Q: How does an antibody cover a hydrophobic patch bordered by lysines, arginines and acidic side chains? That is the problem at this site on a carrier domain-containing protein from the Bacillus cereus group.

The target: MKQNILAVMERLLTKQDFQNLCENYDALKEVKVFKLGIDSIRVMKLVLEVTKEFNITIDFTTLDLKNFETIQKIEAYIEGSNNK

The starting Fv: VH: EVQLVQSGAEVKKPGESLKISCKGSGYELFISAIGWVRQMPGKGLEWMGLIIPNFLITEYSPSFQGQVTISADKSITTAYLQWSSLKASDTAMYYCARVNPDFFLTFDSWGQGTLVTVSS VL: DIVMTQTPLSSPVTLGQPASISCRSSQSLVLGGGIVLLSWLQQRPGQPPRLLIYEGSNRASGVPDRFSGSGAGTDFTLKISRVEAEDVGVYYCMQYLALPFTFGGGTKVEIK

The two are predicted to dock like this:
Amino acid sequence: MKQNILAVMERLLTKQDFQNLCENYDALKEVKVFKLGIDSIRVMKLVLEVTKEFNITIDFTTLDLKNFETIQKIEAYIEGSNNK
Amino acid sequence: EVQLVQSGAEVKKPGESLKISCKGSGYELFISAIGWVRQMPGKGLEWMGLIIPNFLITEYSPSFQGQVTISADKSITTAYLQWSSLKASDTAMYYCARVNPDFFLTFDSWGQGTLVTVSS
Amino acid sequence: DIVMTQTPLSSPVTLGQPASISCRSSQSLVLGGGIVLLSWLQQRPGQPPRLLIYEGSNRASGVPDRFSGSGAGTDFTLKISRVEAEDVGVYYCMQYLALPFTFGGGTKVEIK
């Protein structure tokens, strides 16, 4: 879980923001991704990268962006997707 | 076959309002954004802001915050750029462009442009 | 705001000869995974901009292979290996690492 999340976040964050995430993961997984360095456009890329990394199927017509608001919520969303 | 079709050219006077449109087709409905770019006569490109229509999330360049309104009607896949009171300095070509987060995160398709002329 | 500086302002080129356009950013455009958030646009006379290069070096669909992008960090280059008449126009670099998105000032390519 954590290593695959870090692989996704490395592709979306600057080197400095990614290093900070690696050093403080347990605290920062509860922080809104906007505070981690992911703006409104990059949230859309985040959704796509998570689906690819974890091989999950998303119905984009019903997607709730609150599920991607924090790393902790993304982890819960992935675990709730029991056939991935 | 992404297409962005903009509304026609406008000739206006200072102080008048204006709303121009950008109708999209042939792209992923949900996670695309539409950006607006100004090109003043003989000048380069300036990013004005964008909207993600399915969530009505807007972002403005600081230079344009409070100067224009960006909006959308997701039911007809149309984004809008609007002025409440035009100035002569608003005379420019205005382009809309699509951001596709799947491959690019950049402007991969552009509208034909809407020429706005504001003169006394 | 990330400042994009483009040189030269004008590039007159003999048909069939190469052209090289430089773009410099005020900060790195590279993400931790090595992804470069820089694109190149072409604007032919009287036409809207057209995407040529995304992610620093990837050609967009339908772009001829005579166009190539390179660079890392803050220094980027667009090359046209053999300039054709249809390549006349203004070329822009654009960063999309951070809002607001910003463009270089443009480089006019013309046939001498």

A: Its heavy chain (HC) covers target I41, M44, L48, F60 and L65, while its light chain (LC) makes backbone hydrogen bonds to target E10, L13 and R42. All structures and outcomes here are predicted, not measured. Numbering runs sequentially along each chain, and residues without HC or LC belong to the target.

Q: What does LC L31F + LC G32R + LC L99Y do in the first round?

A: It ranks far worse. The original residues touch L12, L13, T14 and D39. The larger side chains may crowd that edge, but the variant has no reliable pose to show why.

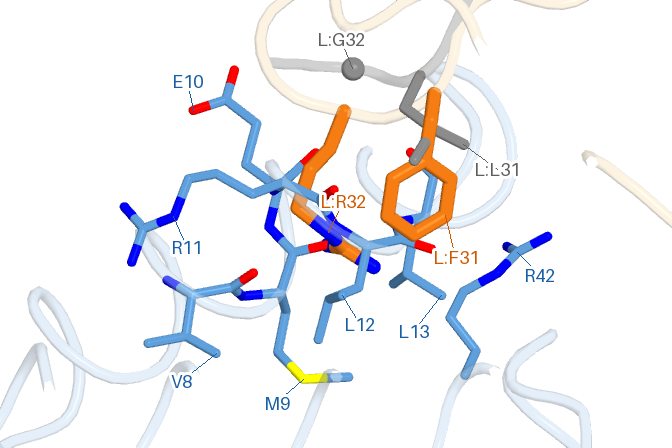
LC G32R and LC L31F are overlaid on the earlier pose near target E10, L12 and L13, with old side chains gray, new ones orange and target residues blue. These views use one predicted model apiece and draw its polar contacts as dashes; the discussion ignores those that don't recur across predictions.

Q: And HC L105F + LC G32A + LC L97F?

A: This ranks better and becomes the best design so far. HC F105 keeps I41 and K45 and adds M44. LC A32 retains the backbone bond to L13 while nestling against E10, K15 and F18, and LC F97 reaches T14. Fuller packing plausibly outweighs contacts lost by LC L31 and LC L99, though no single replacement can take the credit.

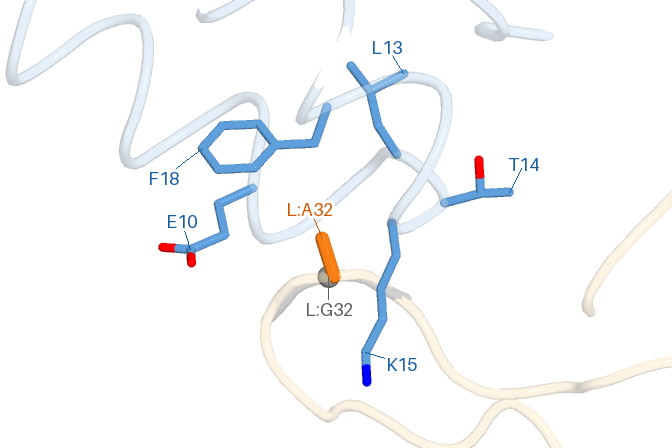
LC G32A is shown with target E10, L13, K15 and F18.

Q: Building on that, what about HC F55I + HC E59H + LC A32R?

A: It is expected to reduce affinity sharply. HC F55, in CDR-H2, spans V43, M44, V47, L63 and L65, whereas isoleucine reaches only L65. HC H59 still bonds to S40. LC R32 gains a salt bridge to E10, but neighbouring LC G33 loses its backbone bond there.

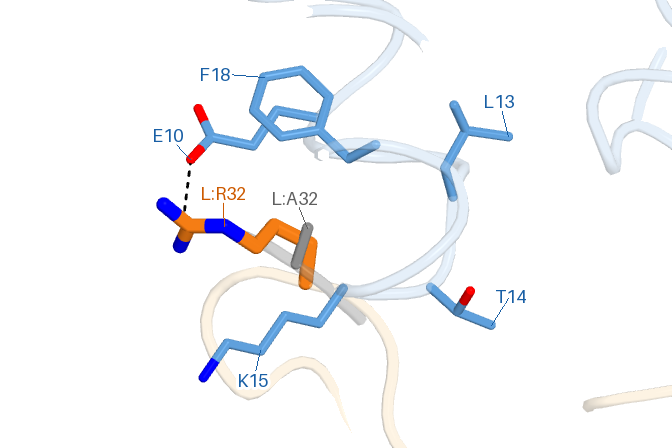
LC A32R is shown with target E10, K15 and F18.

Q: How does HC L29N + HC V99I + LC G33S fare?

A: It ranks better, and all three replacements carry forward. LC S33, in CDR-L1, keeps the backbone bond to E10 and adds packing against E10 and R11. Neither HC position touches the target consistently, before or after, so any contribution from them is probably indirect.

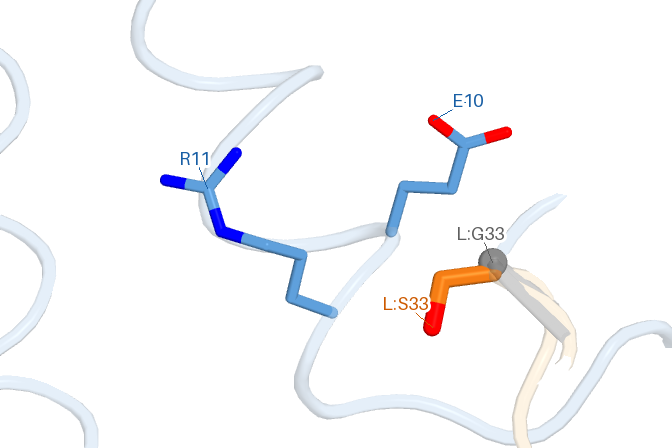
LC G33S is shown with target E10 and R11.

Q: What follows from HC D102N + LC F97I + LC F101N?

A: The ranking hardly moves, so these are not kept. HC N102 trades a backbone bond to K45 for contact with L48. LC I97 loses T14 but still bonds to R42, and LC N101 gives up a marginal touch on I41.

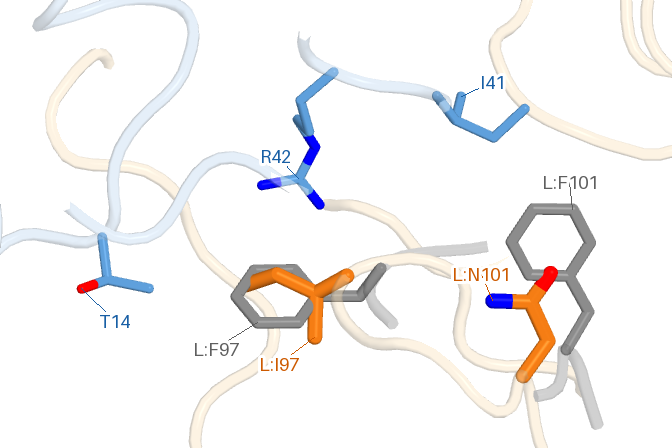
LC F97I and LC F101N are shown with target T14, I41 and R42.

Q: And HC F55M + HC F105V + LC L31W?

A: That ranks far worse. HC M55 exchanges L63 for V47, and HC V105 loses M44. LC W31 spreads from L12 onto R11, L13 and R42. Either that cannot repay the loss of two aromatic rings, or its bulk is itself a burden.

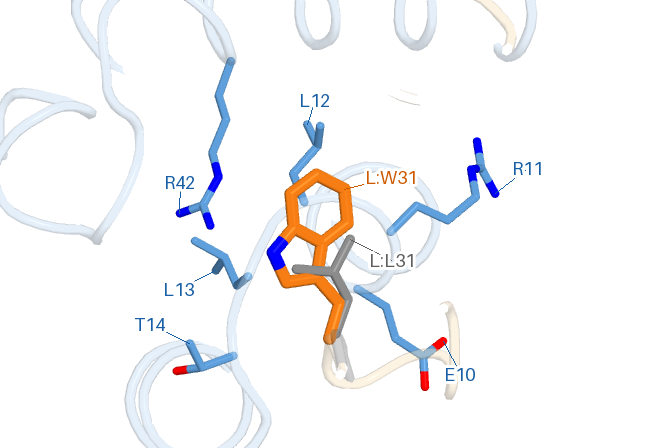
LC L31W is shown with target R11, L12, L13 and R42.

Q: What about HC I52P + HC F104Y + LC A32V?

A: Expected affinity falls steeply. HC P52 loses I41 and only grazes M44. HC F104, in CDR-H3, lies against L12, R42 and K45, but tyrosine finds no lasting contact. LC V32 loses the backbone bond to L13, so three loops give something up.

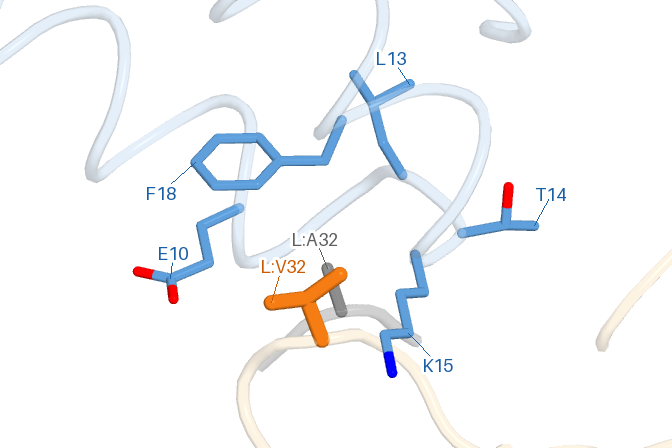
LC A32V is shown with target E10, L13 and F18.

Q: How does the round with HC I31T + HC I57L + HC F105V go?

A: It ranks worse. HC T31 keeps F60 but loses L48, HC V105 again misses M44, and HC position 57 stays peripheral. The smaller side chains probably leave the hydrophobic helix less well covered.

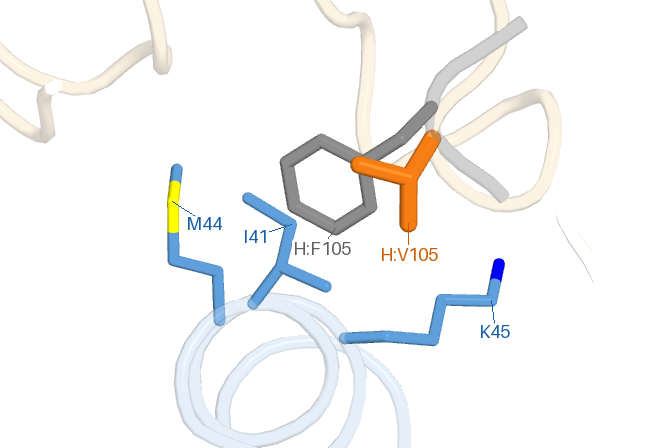
HC F105V is shown with target I41, M44 and K45.

Q: And HC I52M + HC F55W + HC P101D?

A: This is expected to reduce affinity. HC M52 keeps the same partners, and HC W55 adds V47 and F60. However, HC D101 loses proline's backbone bond to K45 and scarcely reaches L48. Proline may hold CDR-H3 in a shape that a potential charge pair cannot replace.

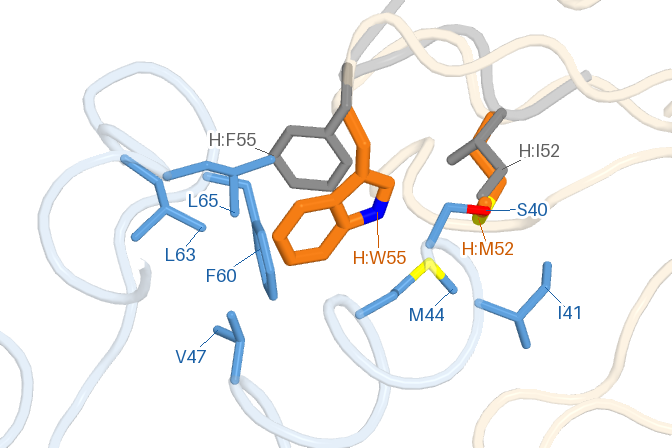
HC F55W and HC I52M are shown with target I41, M44, V47, F60 and L65.

Q: What does HC F104W + LC A32V + LC F97E do?

A: It ranks far worse. HC W104 adds R11, LC V32 adds T14 and K15, and LC E97 swaps T14 packing for a salt bridge to R42. Meanwhile LC S33 loses its hold on E10 and R11, suggesting that the extra bulk displaces CDR-L1.

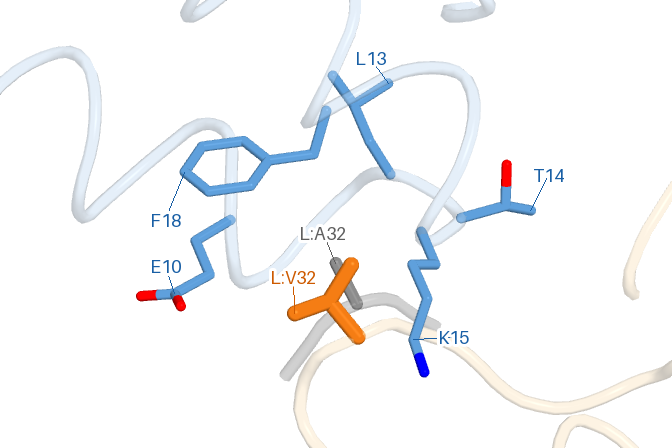
LC A32V is shown with target E10, T14, K15 and F18.

Q: How about HC F55I + HC F105M + LC F97W?

A: It ranks worse than the best design so far. HC I55 loses M44 and L63 and only brushes L65, while HC M105 loses M44. LC W97 keeps the earlier contacts, so thinner HC packing is the likelier cause.

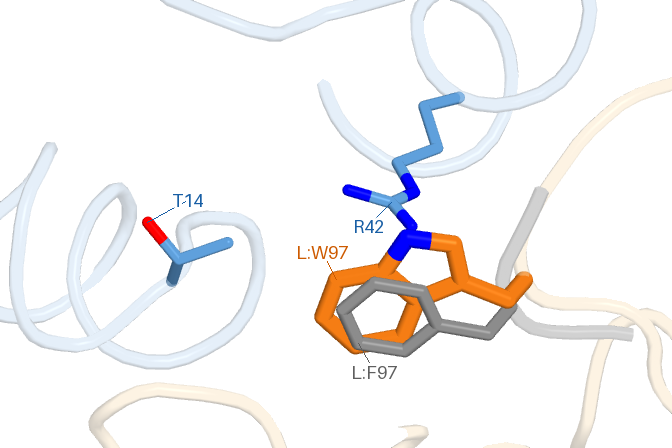
LC F97W is shown with target T14 and R42.

Q: And HC I52Q + LC I35M + LC F101P?

A: The result is about level, and the replacements are not kept. HC Q52 lets go of I41 and M44, and the LC positions lose faint contacts with R11 and I41. New packing by HC I57 on S40 and LC L99 on D39 may compensate.

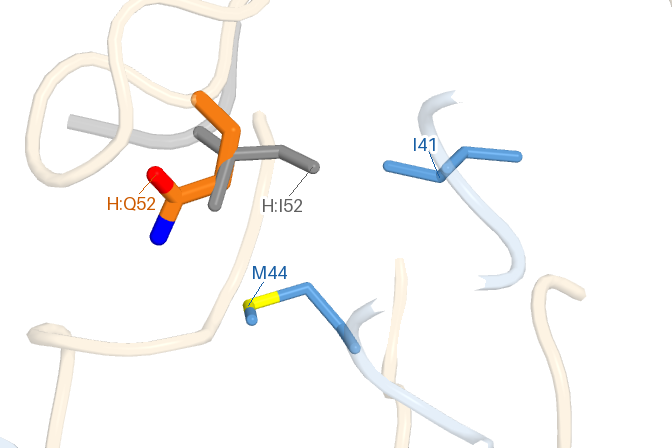
HC I52Q is shown with target I41 and M44.

Q: What happens with HC F55D + HC E59R + HC P101I?

A: It ranks far worse. No dependable pose emerges, so the new contacts are unknown. Placing a charge where HC F55 meets M44, L63 and L65 is plausibly costly, and the other replacements put the bonds to S40 and K45 at risk.

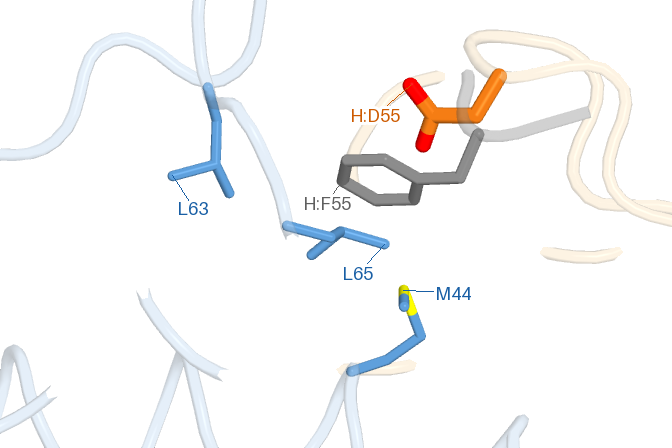
HC F55D is overlaid on the earlier pose near target M44, L63 and L65.

Q: What about HC F30T + HC E59D + LC A32K?

A: A large drop in affinity is expected. HC T30, in CDR-H1, loses most of the ring's contact with F60 and T61. HC D59, perhaps too short, no longer bonds to S40. LC K32 forms a salt bridge with E10, but LC S33 stops packing there.

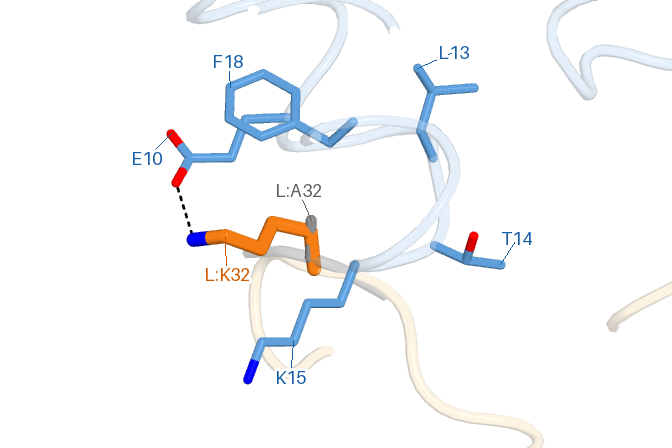
LC A32K is shown with target E10, K15 and F18.

Q: And HC F30S + HC F104L + LC A32F?

A: This ranks far worse. HC S30 loses F60 and T61, and HC L104 loses L12, R42 and K45. LC F32 adds K15, while LC S33 loses its backbone bond to E10, again suggesting a crowded loop.

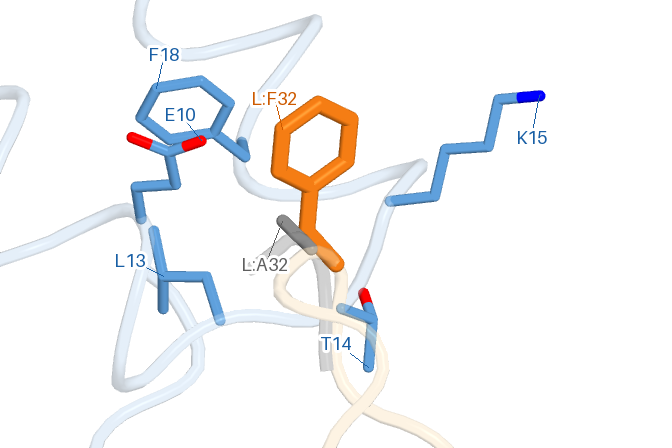
LC A32F is shown with target E10, L13, K15 and F18.

Q: Which design is best overall?

A: The one from round four, carrying HC L29N + HC V99I + HC L105F + LC G32A + LC G33S + LC L97F. It ranks far better than the start, and its interface is confidently predicted.

Its sequence: VH: EVQLVQSGAEVKKPGESLKISCKGSGYENFISAIGWVRQMPGKGLEWMGLIIPNFLITEYSPSFQGQVTISADKSITTAYLQWSSLKASDTAMYYCARINPDFFFTFDSWGQGTLVTVSS VL: DIVMTQTPLSSPVTLGQPASISCRSSQSLVLASGIVLLSWLQQRPGQPPRLLIYEGSNRASGVPDRFSGSGAGTDFTLKISRVEAEDVGVYYCMQYFALPFTFGGGTKVEIK

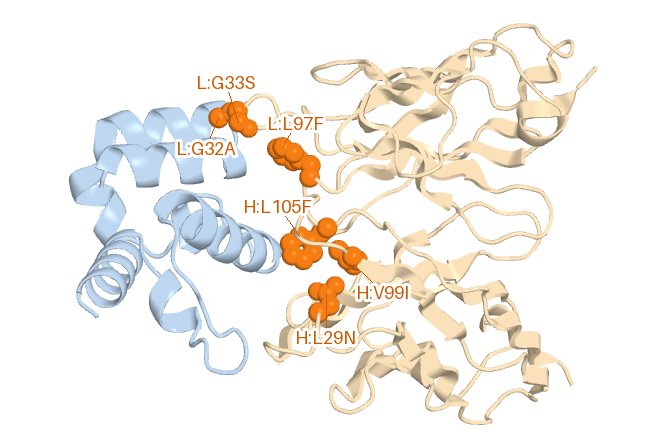
The whole complex is shown with the target pale blue, the binder pale orange and side chains that differ from the start as orange spheres.

Q: What does this target want from a binder?

A: The predictions favor phenylalanines across its hydrophobic face: HC F30 on F60 and T61, HC F55 on M44, L63 and L65, HC F104 among L12, R42 and K45, and HC F105 on I41 and M44. Around them, they favor HC I31 on L48, HC E59 bonding to S40 and HC P101 bonding through its backbone to K45. In CDR-L1, they favor small residues, LC A32 and LC S33, that pack while keeping backbone bonds to L13 and E10. HC position 52 and LC positions 35 and 101 look more tolerant.

Because the replacements come in groups, each preference is an inference. With that caution, the predictions argue against shrinking those HC rings, enlarging LC A32, or giving up packing and backbone bonds for a salt bridge at the rim.